A site made mostly of greasy side chains offers a binder few directional bonds, so recognition depends heavily on fitting one shape to another. The target here, an EthD domain-containing protein from Xylariales, presents such a site: nonpolar helix and strand surfaces, interspersed with charged and polar groups. The binder is a nanobody. All structures and binding effects described here are model predictions, not experimental findings.

Target: MASAVVPSNVKQPVRITFFMKKKNNLSHEEFHKYWSEEHSKIFLSVPIVRRNIIRYSQFHSDNSIDLTKFGVGMVGYDGGATMWANNMDELLAVFIDQDYLRTVVLDEEKFFNRTEVVAMFGWDEDKWENVNAS

Starting nanobody: QVQLQESGGGLVQPGGSLRLSCAASGRDLRILGMSWFRQAPGKEREFVATANLLINALFYADSVQGRFTVSRDNAKNTVYLQMNSLKPEDTAVYYCAIFALSVGSSKLWYWGQGTQVTVSS

The two are predicted to dock like this:
């Protein structure tokens, strides 16, 4: 069983972000629309997702922002799918579940290149939030 | 780096049998799931079977239940798909897919190149 590096006496959710590149035959607008509107429904329809995932968010790359002219390195991904779970076992169990495999995995083949996906595992530590910002 | 080696496809008559294999290798490889998918010409890829290694359970698509069997050789990180009582509608390219952790890899999903299975008289 995979162990997270999360300290054992601190109870906090774990997270994964999958970074993805869109398929070449889709425009950026087509990719972001399908992911946001169609794929999200499919992902959230899966029973194990509803049981094990406590938060799901989509990070959509804004292609109009390019900081490389200022010397800032920019990653070459079109989106980041982020999921949180109470522990690593419950998180990883989602990705090998038969309902997930027969639905979500097959839908993903339609809009991004699964062979180019990379992942970042970890946890969040909230240090401050400006509740008055708007 | 993780590598997959698929084999076992071919041409067979209806009612016949084939055994597909998918061997995985990698540094400190921990496999969490080993699955088979298939795609017939002009059709969408579909789920066939999986070995869920977190709960030690096997699952099959309804269309293959009772005819196909998944088995494992844990010592070799290999999954097999025994296909019996083959029908023309089983004709497809069969893909092995694994979900795994490995030292030195930033990927979690690995797909084989596919193996053709053709069932025809």
């Amino acid at each position: 069983m995979a162990s997270a590096v999360v300290p054992s006496n601190v109870k906090q959710p774990v997270r994964i972000t999958f970074f993805m590149k869109k398929k070449n035959n889709l425009s950026h607008e087509e990719f972001h629309k399908y992911w946001s509107e169609e794929h999200s429904k499919i992902f959230l329809s899966v029973p194990i997702v509803r049981r094990n995932i406590i938060r799901y968010s989509q990070f959509h790359s804004d292609n109009s922002i390019d900081l490389t002219k200022f010397g800032v390195g920019m990653v070459g991904y079109d989106g980041g799918a982020t999921m949180w779970a109470n522990n690593m076992d419950e998180l990883l169990a989602v990705f090998i579940d038969q309902d997930y495999l027969r639905t979500v995995v097959l839908d993903e083949e339609k809009f991004f290149n699964r062979t180019e996906v990379v992942a970042m595992f970890g946890w969040d530590e909230d240090k401050w939030e400006n509740v008055n910002a708007s | 780096q993780v590598q997959l080696q698929e084999s076992g496809g071919g041409l067979v008559q209806p009612g016949g049998s084939l055994r597909l294999s998918c061997a995985a290798s990698g540094r400190d490889l921990r496999i969490l799931g080993m699955s088979w998918f298939r795609q017939a010409p002009g059709k969408e890829r579909e789920f066939v079977a999986t070995a869920n290694l977190l709960i030690n359970a096997l699952f099959y698509a309804d269309s293959v239940q009772g005819r196909f069997t998944v088995s494992r050789d844990n010592a070799k990180n290999t999954v097999y798909l025994q296909m019996n009582s083959l029908k023309p509608e089983d004709t497809a390219v069969y893909y092995c897919a694994i979900f795994a952790l490995s030292v030195g890899s930033s990927k979690l999903w690995y797909w084989g190149q596919g193996t053709q299975v053709t069932v025809s008289s």

Numbering runs sequentially along each chain, not by an antibody scheme. Each variant is compared with the parent sequence, the best design up to that point.

## K107→L

Swapping binder K107→L in CDR3 makes no appreciable difference in silico. Lysine hydrogen-bonds to the backbone of target T115, whereas leucine rests against T115 and V117. The new packing may offset the lost bond. The parent sequence stays.

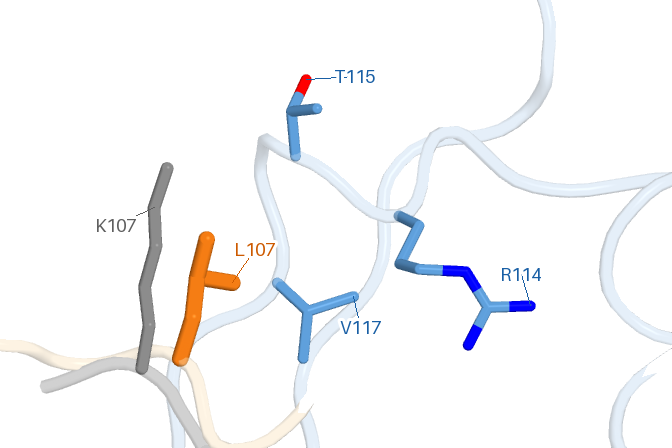
Binder K107→L beside target R114, T115 and V117, with the old side chain gray, the new one orange and target residues blue. Only one of the repeated predictions is pictured each time, with dashes for its possible hydrogen bonds; the text counts only contacts that most of the models share.

## G33→M

With G33→M in CDR1, the nanobody is less likely to bind, by the model. Glycine only grazes target I96. Methionine reaches target I96 and L101, but binder L32 loses its own contact with I96, suggesting that the added bulk displaces a neighbor. The swap is dropped.

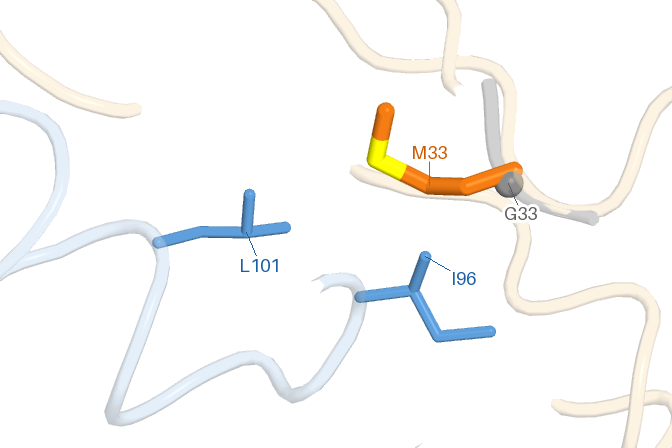
Binder G33→M with target I96 and L101.

## S35→G

The CDR1 swap S35→G underperforms badly in silico and is discarded. Serine makes only glancing contact with target L101, yet the glycine variant has no reliable docked structure. So slight a contact cannot explain this; serine may support the nanobody's own fold.

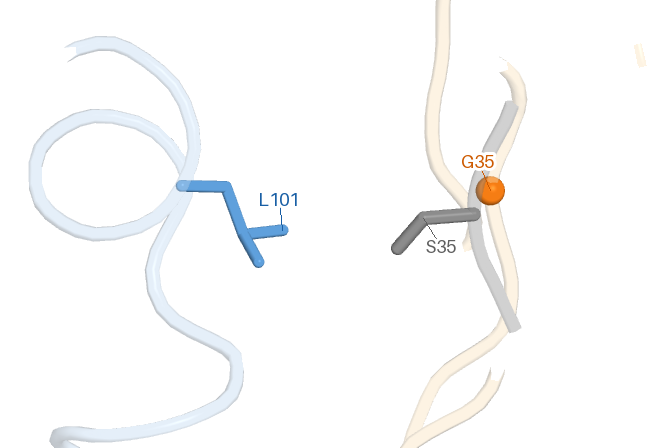
Binder S35→G with target L101.

## G33→I

Binder G33→I is far less likely to bind, by the model. Where glycine brushes target I96, isoleucine leaves the complex without a dependable arrangement. Its branched side chain probably needs more room than exists here, and glycine stays.

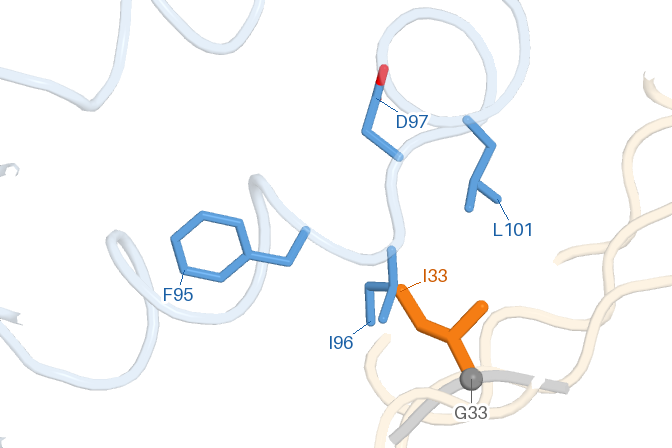
Binder G33→I, laid onto the parent sequence's pose, with target F95, I96, D97 and L101.

## N52→F

In CDR2, N52→F underperforms by a wide margin in silico. Asparagine lies against target I96, and with phenylalanine the model finds no convincing placement. A ring could suit that nonpolar neighbor chemically but is plausibly too large. Asparagine is retained.

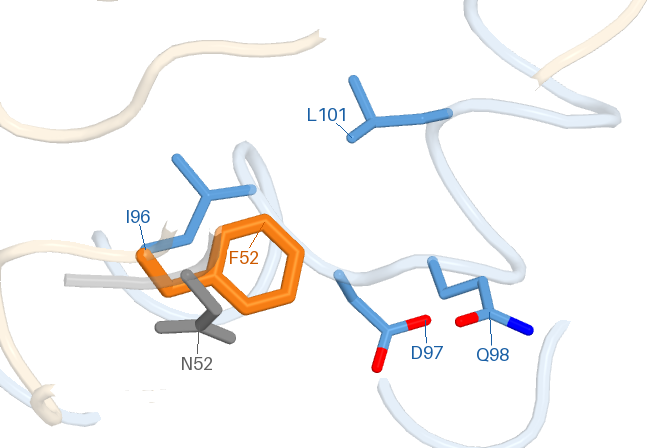
Binder N52→F with target I96, D97, Q98 and L101.

## W109→E

The CDR3 swap W109→E leaves the nanobody much less likely to bind, by the model, and is rejected. Tryptophan packs against target F95 and R114; the glutamate variant docks with no certainty. Any attraction to arginine apparently cannot make up for losing a broad ring and putting charge near phenylalanine.

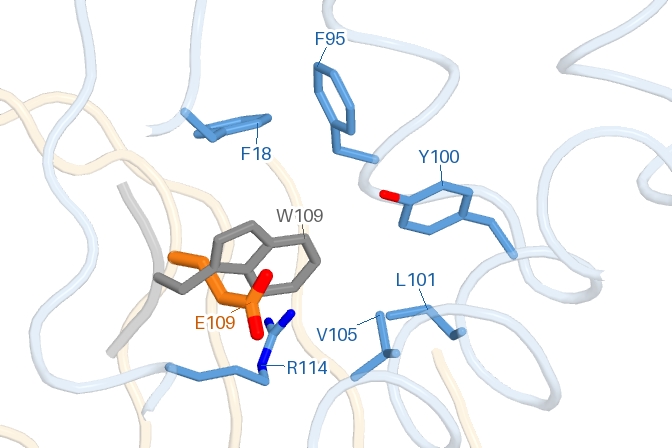
Binder W109→E, laid onto the parent sequence's pose, with target F18, F95, Y100, L101, V105 and R114.

## G33→L

In silico, G33→L heavily underperforms the parent sequence, which stands. Glycine's faint touch on target I96 again gives way to an uncertain complex. Both branched side chains fare worse than methionine, perhaps because its flexible, unbranched chain copes better with cramped space.

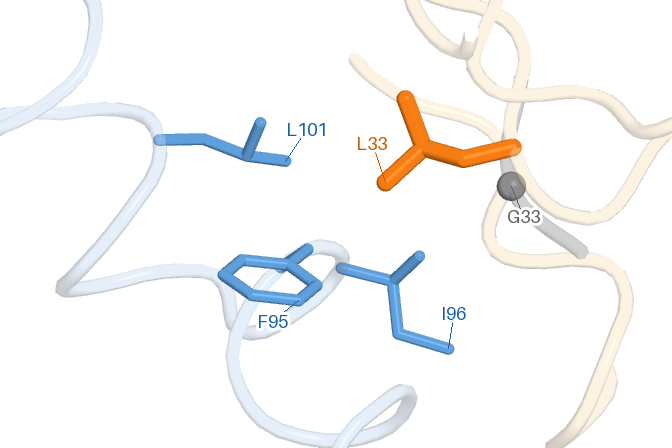
Binder G33→L with target F95, I96 and L101.

## L101→F

Binder L101→F, in CDR3, outperforms the parent sequence in silico. The leucine has no consistent partner on the target, while phenylalanine meets target L92 and F121. The larger ring seems to reach nonpolar surface that leucine leaves unused. This variant becomes the parent sequence.

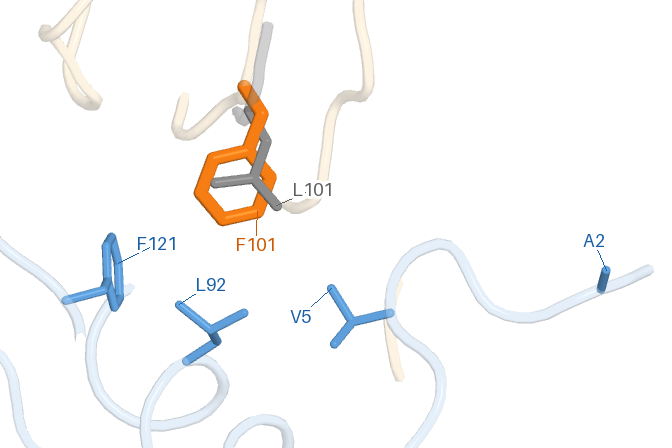
Binder L101→F with target A2, V5, L92 and F121.

## F59→Y

The CDR2 swap F59→Y is about as likely to bind as the parent sequence, by the model. Either ring lies against target Q98, and the hydroxyl adds no hydrogen bond. Binder W109 loses touch with target F18 and V117 without evident net cost. Phenylalanine stays.

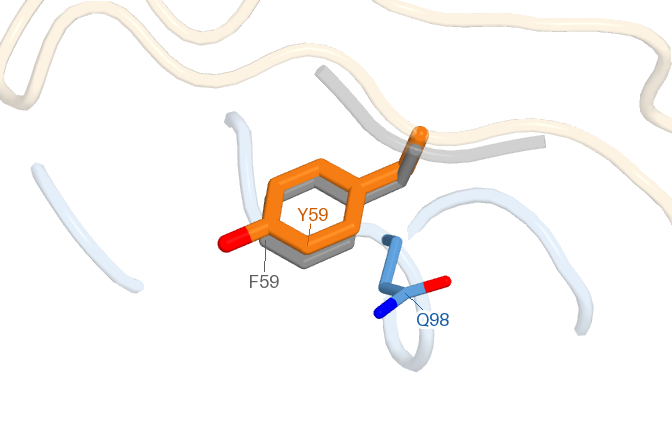
Binder F59→Y with target Q98.

## F59→D

Binder F59→D performs on a par with the parent sequence in silico and is not adopted. Aspartate contacts target Q98 just as phenylalanine does. Beside this polar partner, an aromatic ring appears dispensable and a charge tolerable.

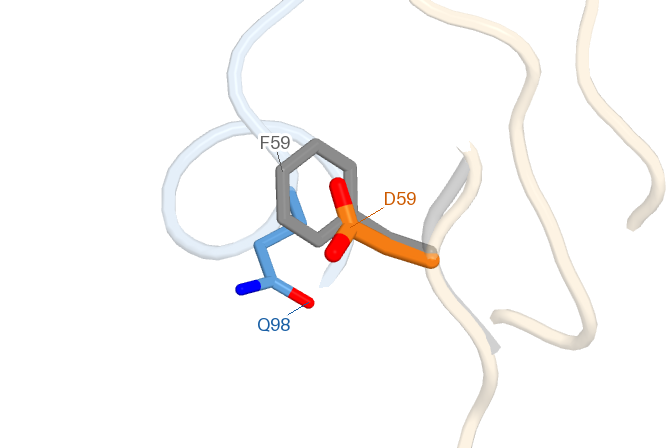
Binder F59→D with target Q98.

## F99→I

By the model, F99→I in CDR3 makes the nanobody less likely to bind. Phenylalanine spans target L92, F95 and I96; isoleucine keeps F95 and I96 but misses L92. Both are hydrophobic, so reach and shape probably make the difference. The ring is kept.

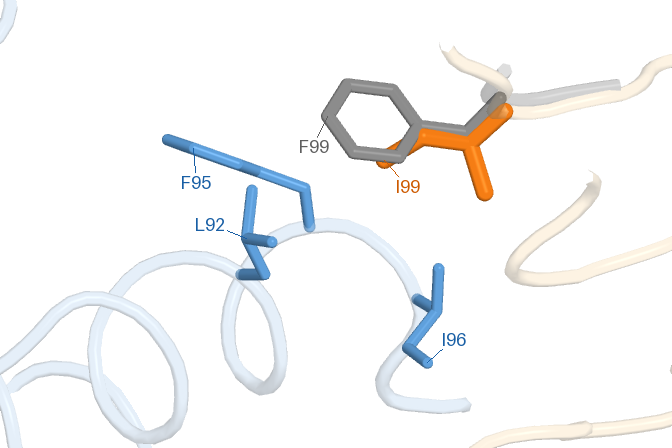
Binder F99→I with target L92, F95 and I96.

## F59→T

The F59→T variant underperforms in silico and is set aside. Threonine keeps the packing against target Q98 and adds a hydrogen bond to it, but the backbone of binder Y60 loses its bond to target R102. Since aspartate is tolerated, small size is an unlikely cause. Threonine's branching near the backbone may shift the adjacent residue.

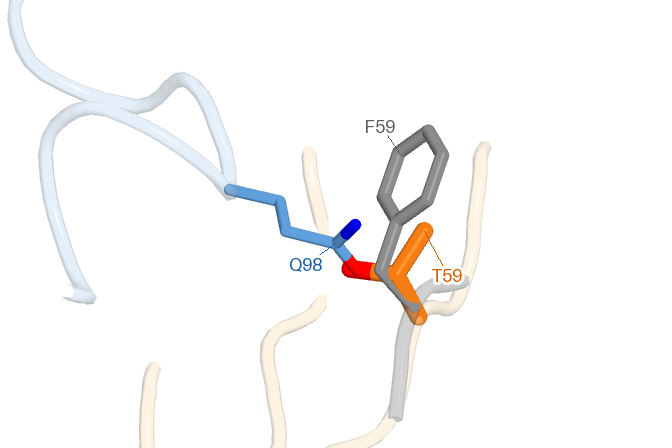
Binder F59→T with target Q98.

## L108→P

With L108→P in CDR3, the nanobody is more likely to bind, by the model. Leucine touches target F18 and F121 in the parent sequence. Proline keeps F18, gives up F121 and settles along V117, V118 and A119, while binder W111 gains target T115. The compact ring may both fit this strand surface and stiffen the loop. The swap joins F101 in the parent sequence.

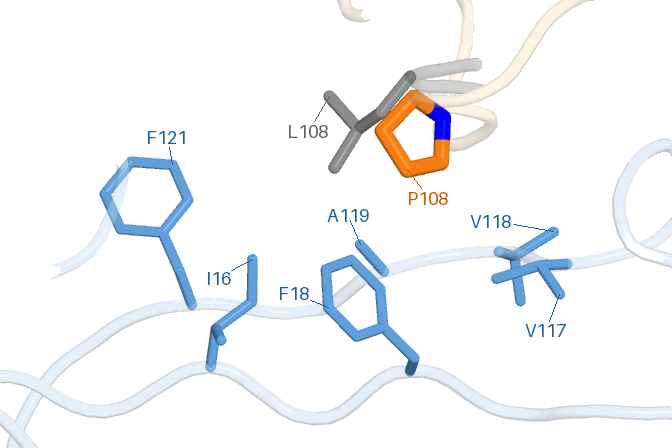
Binder L108→P with target I16, F18, V117, V118, A119 and F121.

## W109→Y

Binder W109→Y roughly matches the parent sequence in silico. Tryptophan now contacts target F18, F95, R114 and V117. Tyrosine holds all but F95, and binder P108 loses target V118. A smaller aromatic face seems sufficient, but without a gain tryptophan remains.

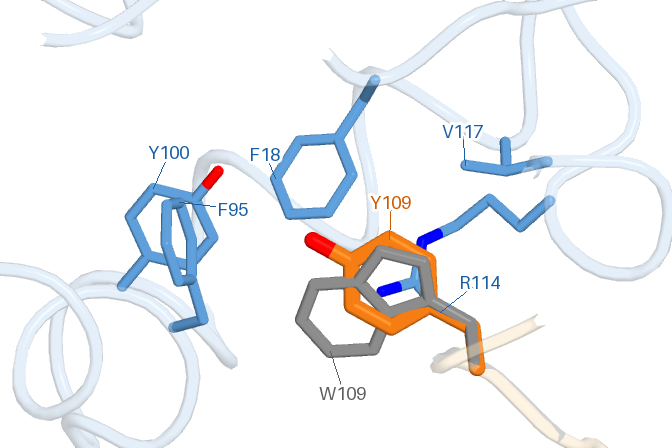
Binder W109→Y with target F18, F95, Y100, R114 and V117.

## G33→S

The model rates G33→S neither more nor less likely to bind. Serine turns glycine's marginal touch on target I96 into packing, while binder L54 loses target L92 and binder P108 loses target V118. Tolerance of so small a side chain fits the idea of limited room. The parent sequence keeps glycine.

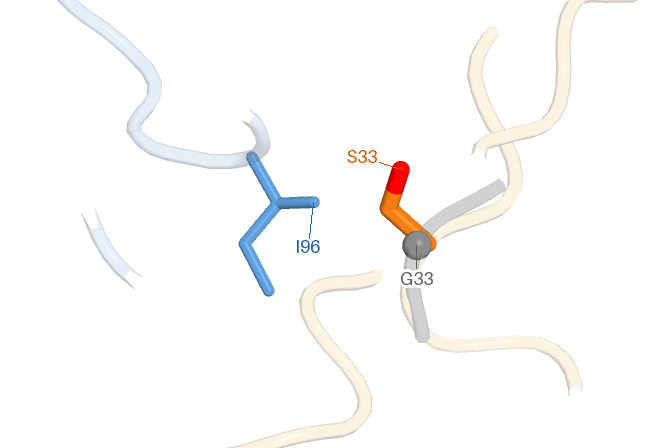
Binder G33→S with target I96.

## W109→L

A nanobody carrying W109→L underperforms severely in silico and is not kept. Of tryptophan's target partners, leucine retains R114 but loses F18, F95 and V117. Binder K107 and P108 also leave target V118, and binder W111 loses its hydrogen bond to target E109, although K107 gains one to the T115 backbone. Read alongside glutamate and tyrosine, this suggests that the position needs a flat aromatic face, not hydrophobicity alone.

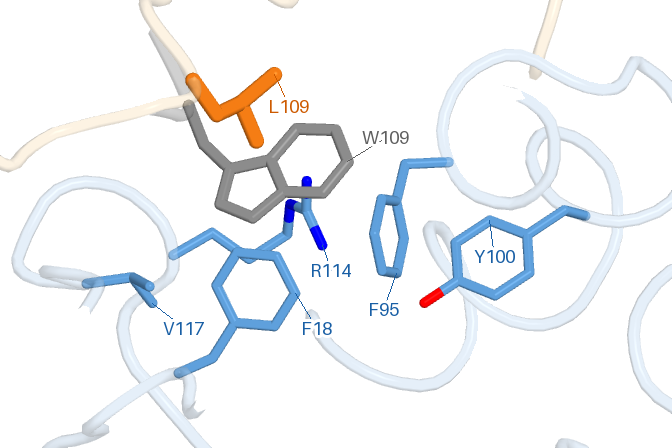
Binder W109→L with target F18, F95, Y100, R114 and V117.

## V103→E

The CDR3 swap V103→E leaves performance essentially unchanged in silico. Neither side chain has a steady target contact, so the charge probably stays in solvent. Binder K107 gains a hydrogen bond to the backbone of target T115, and binder W109 loses target F95. Valine stays.

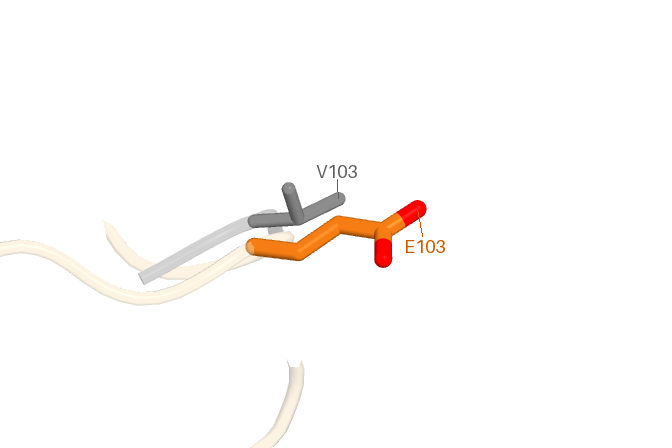
Binder V103→E, with no target residue close enough to be drawn.

## What the target asks of a binder

The best design carries L101→F and L108→P. By the model, it is far more likely to bind than the starting nanobody, and its interface is confidently predicted.

Final nanobody: QVQLQESGGGLVQPGGSLRLSCAASGRDLRILGMSWFRQAPGKEREFVATANLLINALFYADSVQGRFTVSRDNAKNTVYLQMNSLKPEDTAVYYCAIFAFSVGSSKPWYWGQGTQVTVSS

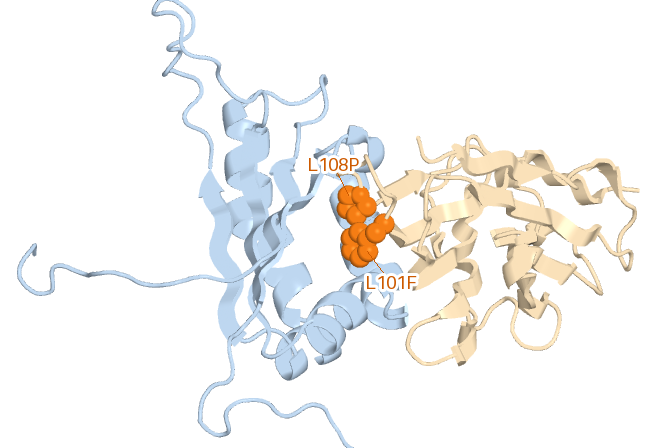
The whole final complex, with the target pale blue, the binder pale orange and side chains that differ from the start as orange spheres.

The predictions favor covering the target's nonpolar surface with well-fitted rings from CDR3. That means phenylalanine at binder 99 across target L92, F95 and I96, and phenylalanine at binder 101 against target L92. Proline suits binder 108, along target F18 and V117 to A119, and tryptophan or tyrosine suits binder 109, against target F18, R114 and V117.

Other modelled contacts are untested by swaps. Binder L32 and L54 cover target L92 and I96; framework F37, R45, F47 and W111 line the helical surface from target L101 to E109; and binder S106 pairs backbone to backbone with target A119.

The predictions also favor glycine or serine at binder 33, serine at 35 and asparagine at 52. There is latitude at binder 103 and 107, and at 59 for tyrosine or aspartate, though not threonine. They argue against bulk at 33 or 52, glycine at 35, and giving up the aromatic ring at 99 or 109.